# Fitting an antibody to a NifU domain

The antibody in this study covered a mostly helical patch, where oily side chains lay among charged and polar ones beside a cysteine-bearing loop. That surface belonged to a bacterial target, the NIF system FeS cluster assembly NifU C-terminal domain-containing protein.

Target sequence: MIEKIEKALKEIRPSLQADGGDVEFVSVENGIVKVRLTGACGGCPMSQMTLKQGIEKFVKKAVPEILSVEAV

Starting antibody Fv: VH: EVQLVQSGAEVKKPGASVKVSCKASGYTFASHAIHWVRQAPGQGLEWMGRIFIGTGRTNYAQKFQGRVTMTRDTSISTAYMELSRLRSDDTAVYYCARDINPYWGQGTLVTVSS VL: QSVLTQPPSVSEAPRQRVTISCSGSSSYLEDLLVHWYQQLPGKAPKLLIYYDDIRNAGVSDRFSGSKSGTSASLAISGLQSEDEADYYCAASKPFFKGMVFGGGTKLTVL

Predicted starting complex, target first:
Amino acid sequence: MIEKIEKALKEIRPSLQADGGDVEFVSVENGIVKVRLTGACGGCPMSQMTLKQGIEKFVKKAVPEILSVEAV
Amino acid sequence: EVQLVQSGAEVKKPGASVKVSCKASGYTFASHAIHWVRQAPGQGLEWMGRIFIGTGRTNYAQKFQGRVTMTRDTSISTAYMELSRLRSDDTAVYYCARDINPYWGQGTLVTVSS
Amino acid sequence: QSVLTQPPSVSEAPRQRVTISCSGSSSYLEDLLVHWYQQLPGKAPKLLIYYDDIRNAGVSDRFSGSKSGTSASLAISGLQSEDEADYYCAASKPFFKGMVFGGGTKLTVL
Repeated sequence: MIEKIEKALKEIRPSLQADGGDVEFVSVENGIVKVRLTGACGGCPMSQMTLKQGIEKFVKKAVPEILSVEAV
Repeated sequence: EVQLVQSGAEVKKPGASVKVSCKASGYTFASHAIHWVRQAPGQGLEWMGRIFIGTGRTNYAQKFQGRVTMTRDTSISTAYMELSRLRSDDTAVYYCARDINPYWGQGTLVTVSS
Repeated sequence: QSVLTQPPSVSEAPRQRVTISCSGSSSYLEDLLVHWYQQLPGKAPKLLIYYDDIRNAGVSDRFSGSKSGTSASLAISGLQSEDEADYYCAASKPFFKGMVFGGGTKLTVL
């Protein structure tokens, strides 16, 4: 599970890095994936929500068994 | 309150260029992208490109590559779209919009006629 | 020709439900996120649904979005006369690198 999640996140990192941001895997517990959003996207609550939702859609497609993605 | 206020209508001749401005207020300008979308009279919406304000990075629709330039001036919270080598079929209302969010400018009519 | 196909128009009676389709060629939409916009006459577009099925803040729950394989749909229940508008689907790669609009659908409430 963790390996698949990290692989999915690795696929989207270039898109985030192009806009000056990034995403890091933190943990997974009870189907909840925790990530850290950094760079240009890390400080804006509105941007974090939209970005979290986009990451969640992508990761769920690759790893259907997760429940959600949350930013820490 | 988030607002995007665009420059006024313009009339241009074929071959000229137009530069439309979009002044943002009510949010952190550098943390968001500005998209440019146009709509010819009686037609649908057409995405032209976007600029991420914080880095200045742009992505243009292939149709406009080489004719469109999107820029910004963060000191006055203003984004710009310049379209060169205008043709009559560039007549449209040009909109700026923040990210994919509901915040759209009021539109700028650009008329290209000889 | 638009990459995304929408019916040019749809109509339905007040209080009924309507769906508006948005499809691409082959599996075009499979890896993209779909958004839906409402454009009232003379107004700028308004975001209704983003990321396939997430309703934008302040949008009535009468509006819903879905995507299945090669097509996406906007559903509007409890139709009201103020729902008469043009509706556009749009598709983008995750994290907003490029976007394309469908041709638009004119909704008439009869």

Every structure and binding verdict here came from computation, not experiment. Antibody residues carry a VH or VL label and target residues carry neither, with numbering sequential along each chain.

At the start, VL F95 lay against the target's I12, L16, L51, G54 and I55. VH R50 and VL K97 formed salt bridges with D19, while VL D53 paired with K57 and VL D31 with K61. A script chose the replacements, and each mutant was built on and compared with the baseline, the best design up to that point.

## 1. VL L33T, VL F95Y and VL K97Y

Predicted binding was reduced, and the starting design remained the baseline. VL L33 had rested on K57, VL F95 had occupied the hydrophobic patch, and VL K97 had bonded to D19 and the backbone of S15. The mutant could not be placed reliably. Burying a hydroxyl or losing a salt bridge could each have been costly, but neither was tested alone.

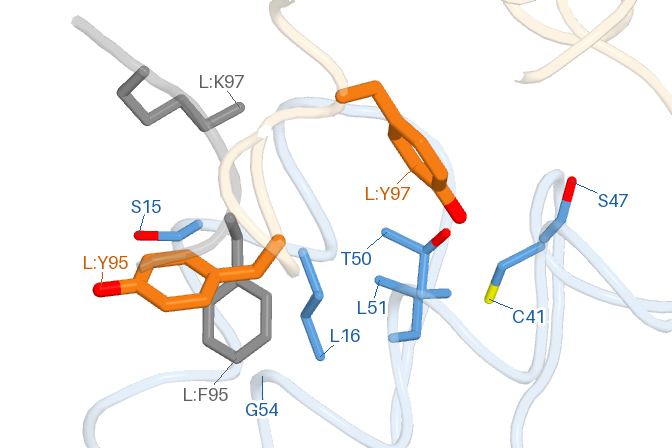
VL F95Y and VL K97Y near target S15, L16 and L51, with old side chains gray, new ones orange and target residues blue. The close-ups each come from a single predicted structure, whose polar contacts are dashed; the discussion ignores those that don't recur across predictions.

## 2. VH P102D, VL L33F and VL K93D

This trio greatly improved predicted binding and became the baseline. VL F33 kept the leucine's contact with K57, VL D93 newly grazed S15, and VH position 102 had no lasting contact before or after.

Elsewhere, VH I100 gained packing against T50 and VL I54 against K57. VL Y51 lost its hydrogen bond to the T50 backbone, and packing loosened between VL F95 and G54 and between VL K97 and S15. These mixed changes did not explain so large a gain.

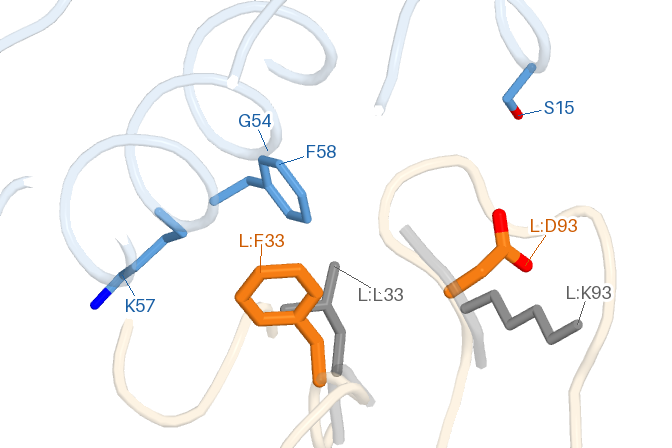
VL L33F and VL K93D with target S15, G54, K57 and F58.

## 3. VH F52R, VL Y51W and VL F95W

Together these were expected to hurt badly, and they were dropped. VH F52 had leaned on D19 and A40, VL Y51 on Q53, G54 and K57, and VL F95 on the hydrophobic patch. No trustworthy arrangement emerged afterward. The tryptophans may have been too bulky, though the arginine could also have been responsible.

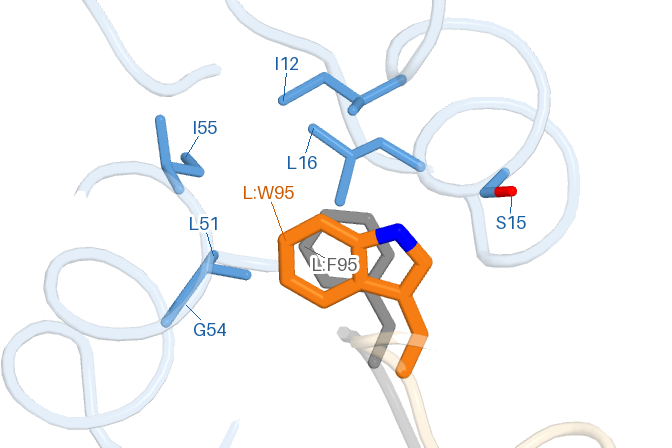
VL F95W among target I12, S15, L16, L51, G54 and I55.

## 4. VL P94V

Valine improved predicted binding and was carried forward. The proline in this CDR-L3 position had only brushed F58, whereas valine settled against both F58 and G54. Glycine leaves a helix surface open, and a small, branched hydrophobic group probably suited that space.

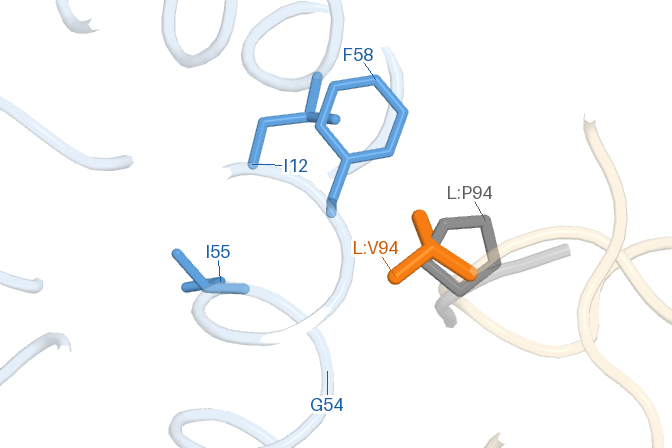
VL P94V beside target I12, G54, I55 and F58.

## 5. VL D53E

Lengthening this acid reduced predicted binding, so aspartate stayed. Both versions formed a salt bridge with K57, but with glutamate the neighboring VL I54 lost its contact with that lysine. The extra methylene may have disturbed a geometry that let both residues engage K57 at once.

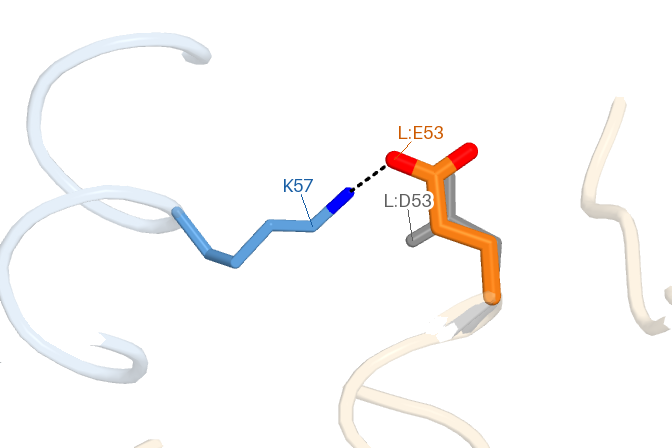
VL D53E with target K57.

## 6. VH R57G and VL Y50F

Predicted binding was essentially unchanged, and the baseline stood. Glycine gave up the contact between VH R57 and A18. VL F50 still lay against Q53 but lacked the hydroxyl that had hydrogen-bonded to it. Neither interaction seemed essential, although opposing effects could have canceled.

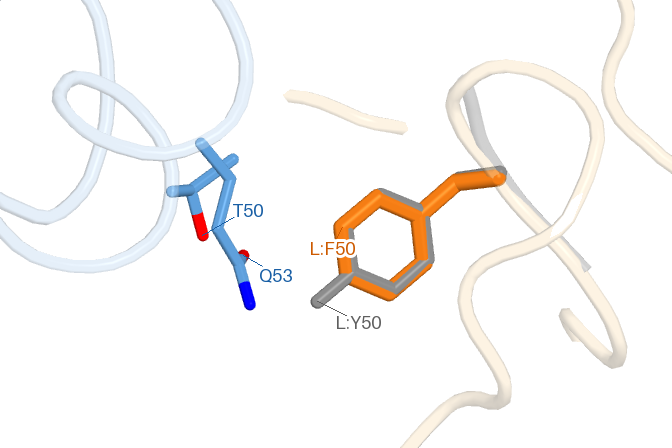
VL Y50F next to target T50 and Q53.

## 7. VH H32W and VL Y51T

A steep fall in predicted binding ruled out this pair. VH H32 had touched S47, and VL Y51 had covered Q53, G54 and K57. The mutant's position on the target was uncertain. Threonine could hardly span the same stretch of helix as tyrosine, and tryptophan might have crowded the target loop, but the two effects could not be separated.

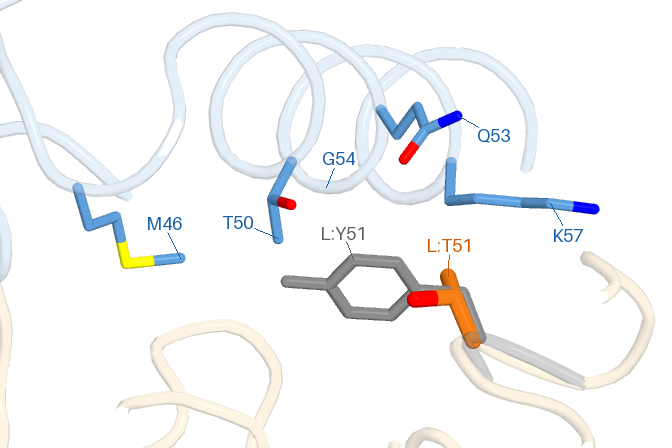
VL Y51T, laid onto the baseline's pose, with target M46, T50, Q53, G54 and K57.

## 8. VH R50F, VH R57T and VL D31Y

This mutant was predicted to bind far more weakly and was discarded. VH F50 lost the arginine's salt bridge to D19, and VH T57 no longer reached A18. VL Y31 only skimmed K61, as the aspartate had in the baseline, while VL F95 slipped off I55. Removing a positive partner from D19 was a plausible cause, though not an isolated one.

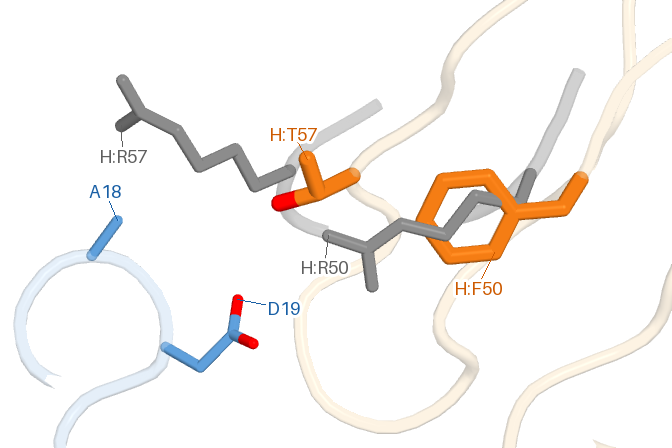
VH R57T and VH R50F with target A18 and D19.

## 9. VL Y51I and VL F95Y

Predicted binding was sharply reduced, and neither replacement was kept. The original rings had covered the helix around G54 and the patch around L16 and L51, and no dependable model showed what replaced those contacts. Isoleucine lacks tyrosine's flat face, and a hydroxyl at VL 95 would probably have been hard to satisfy among oily neighbors.

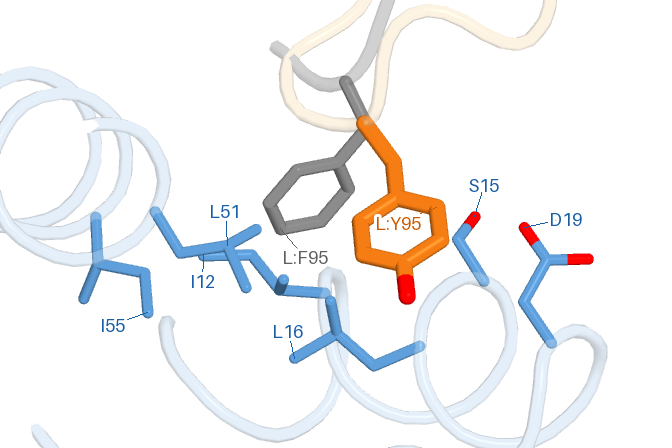
VL F95Y amid target I12, S15, L16, D19, L51 and I55.

## 10. VL I54T

Threonine here was expected to hurt, leaving the baseline as it was. Isoleucine had pressed against Q53 and K57, and threonine exchanged that packing for a hydrogen bond to K57. Glutamine and lysine have carbon stems beneath their polar tips, and covering those stems was apparently worth more than the new bond.

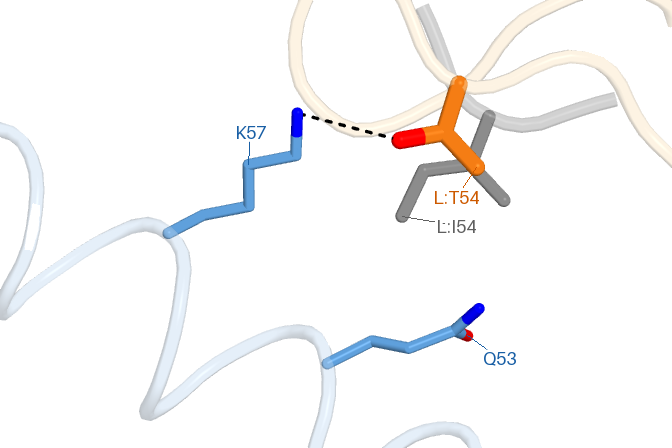
VL I54T alongside target Q53 and K57.

## 11. VL V94Y

The replacement cut predicted binding severely, so valine was retained. Tyrosine kept contact with F58 and reached I12 but left G54, while VH H32 gained a contact with C44. Since valine had also outperformed proline, a close fit against G54 seemed to matter more than reach.

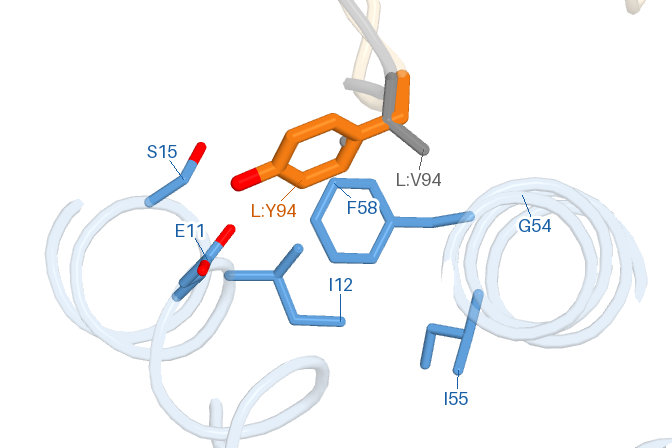
VL V94Y with target E11, I12, S15, G54, I55 and F58.

## 12. VH I100T

This made little difference to predicted binding and was not adopted. The CDR-H3 isoleucine had lain against M46 and T50, whereas threonine made only glancing contact with T50. That packing appeared to contribute little, or at least to tolerate a smaller branched residue.

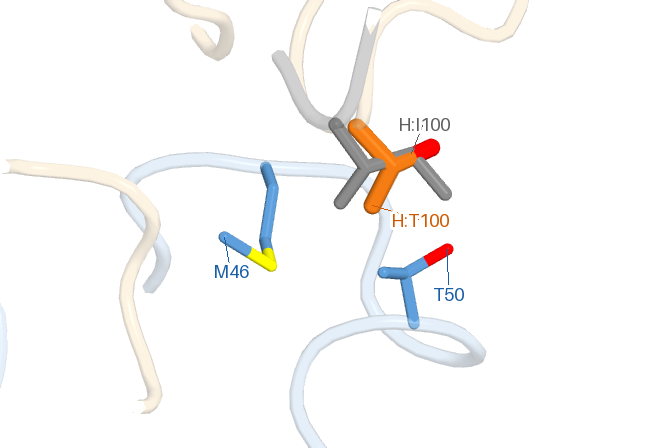
VH I100T near target M46 and T50.

## 13. VL Y50H, VL Y51H and VL D53N

Predicted binding declined, and all three were set aside. The antibody shifted on the target. VL H50 met M49 instead of Q53, VL H51 touched T50 and Q53 but left G54 and K57, and neutral VL N53 lost the salt bridge to K57.

VL E30 moved its backbone hydrogen bond from K61 to K57, VL D31 gained packing on K61, and VL F33 reached Q53. Meanwhile, VH I100 parted from T50 and VL I54 from K57. The new contacts seemingly failed to offset the loosened hold of CDR-L2 on K57.

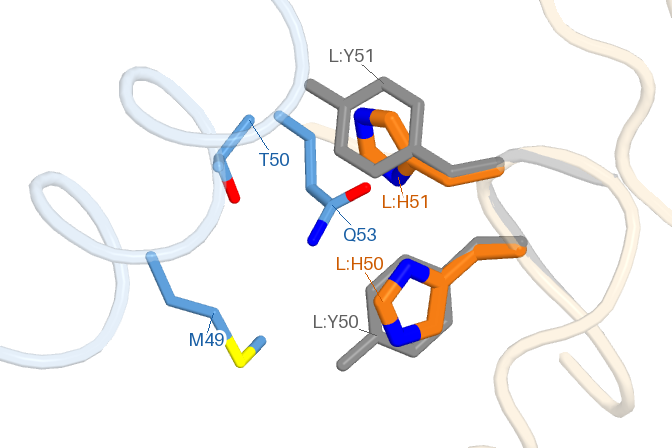
VL Y51H and VL Y50H with target M49, T50 and Q53, the old binder laid onto the new pose.

## 14. VL I54W

With tryptophan, predicted binding was reduced, and isoleucine remained. The larger ring still met Q53 and K57 and added E56. VL Y51 gained a backbone hydrogen bond to K57, while VH I100 lost T50. The contacts did not readily explain the decline, especially as weakening that last contact had mattered little in mutant 12.

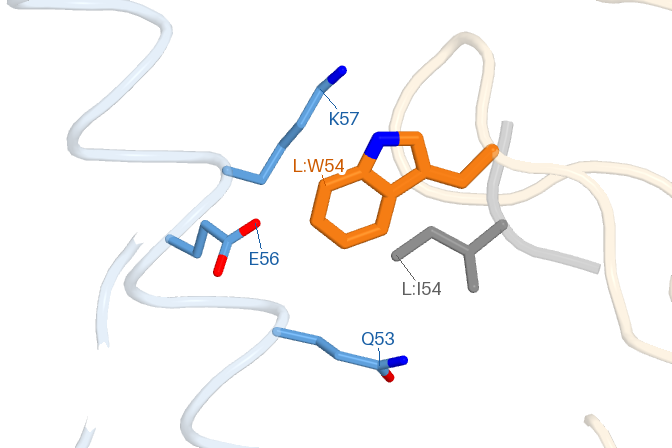
VL I54W beside target Q53, E56 and K57.

## 15. VH A33G and VH R57H

This pair was expected to help and entered the baseline. VH G33 lightly touched P45, where alanine had made no consistent contact. VH H57 preserved the packing on A18 and added a hydrogen bond to D19. Another partner for that carboxylate offered a reasonable explanation, but the glycine may have shared the credit.

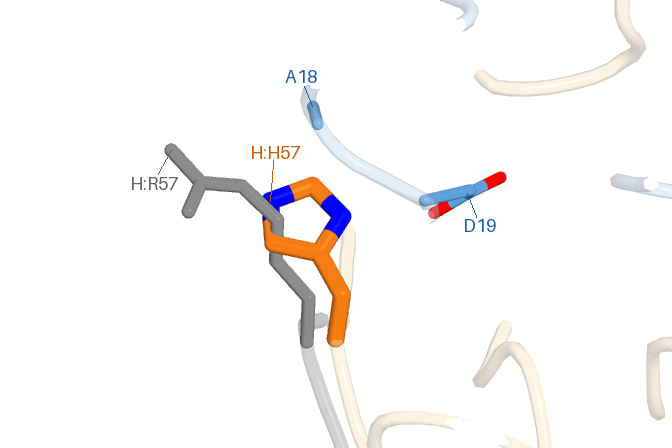
VH R57H with target A18 and D19.

## The final design and what the predictions favored

Mutant 15 was the best overall, with a confidently modeled interface and far better predicted binding than the start. It carried VH A33G, VH R57H, VH P102D, VL L33F, VL K93D and VL P94V.

Final sequence: VH: EVQLVQSGAEVKKPGASVKVSCKASGYTFASHGIHWVRQAPGQGLEWMGRIFIGTGHTNYAQKFQGRVTMTRDTSISTAYMELSRLRSDDTAVYYCARDINDYWGQGTLVTVSS VL: QSVLTQPPSVSEAPRQRVTISCSGSSSYLEDLFVHWYQQLPGKAPKLLIYYDDIRNAGVSDRFSGSKSGTSASLAISGLQSEDEADYYCAASDVFFKGMVFGGGTKLTVL

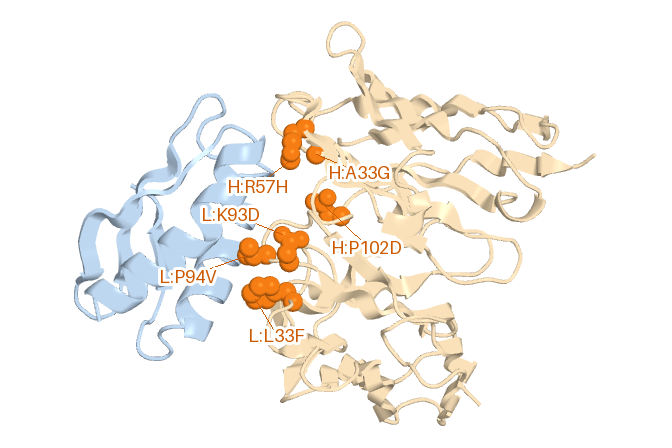
The final complex, with the target pale blue, the binder pale orange and side chains that differ from the start as orange spheres.

The predictions favored a closely fitted hydrophobic center: phenylalanine at VL 95 against I12, L16, L51 and I55, and compact valine at VL 94 against G54 and F58. Around K57, they favored aromatic rings at VL 33 and VL 51, a short acid at VL 53 and isoleucine at VL 54. Around D19, the preferred design offered positive charges from VH R50 and VL K97 and a hydrogen bond from VH H57. VH I100 and the hydroxyl of VL Y50 looked more negotiable.

The clearest things to avoid, each tested alone, were tyrosine at VL 94, a longer acid at VL 53, and threonine or tryptophan at VL 54. Every mutant that replaced VL Y51, VL F95, VL K97, VH R50 or VH F52 also lost predicted binding, although always alongside other replacements. On this surface, the predictions rewarded side chains that fit over those that merely reached farther.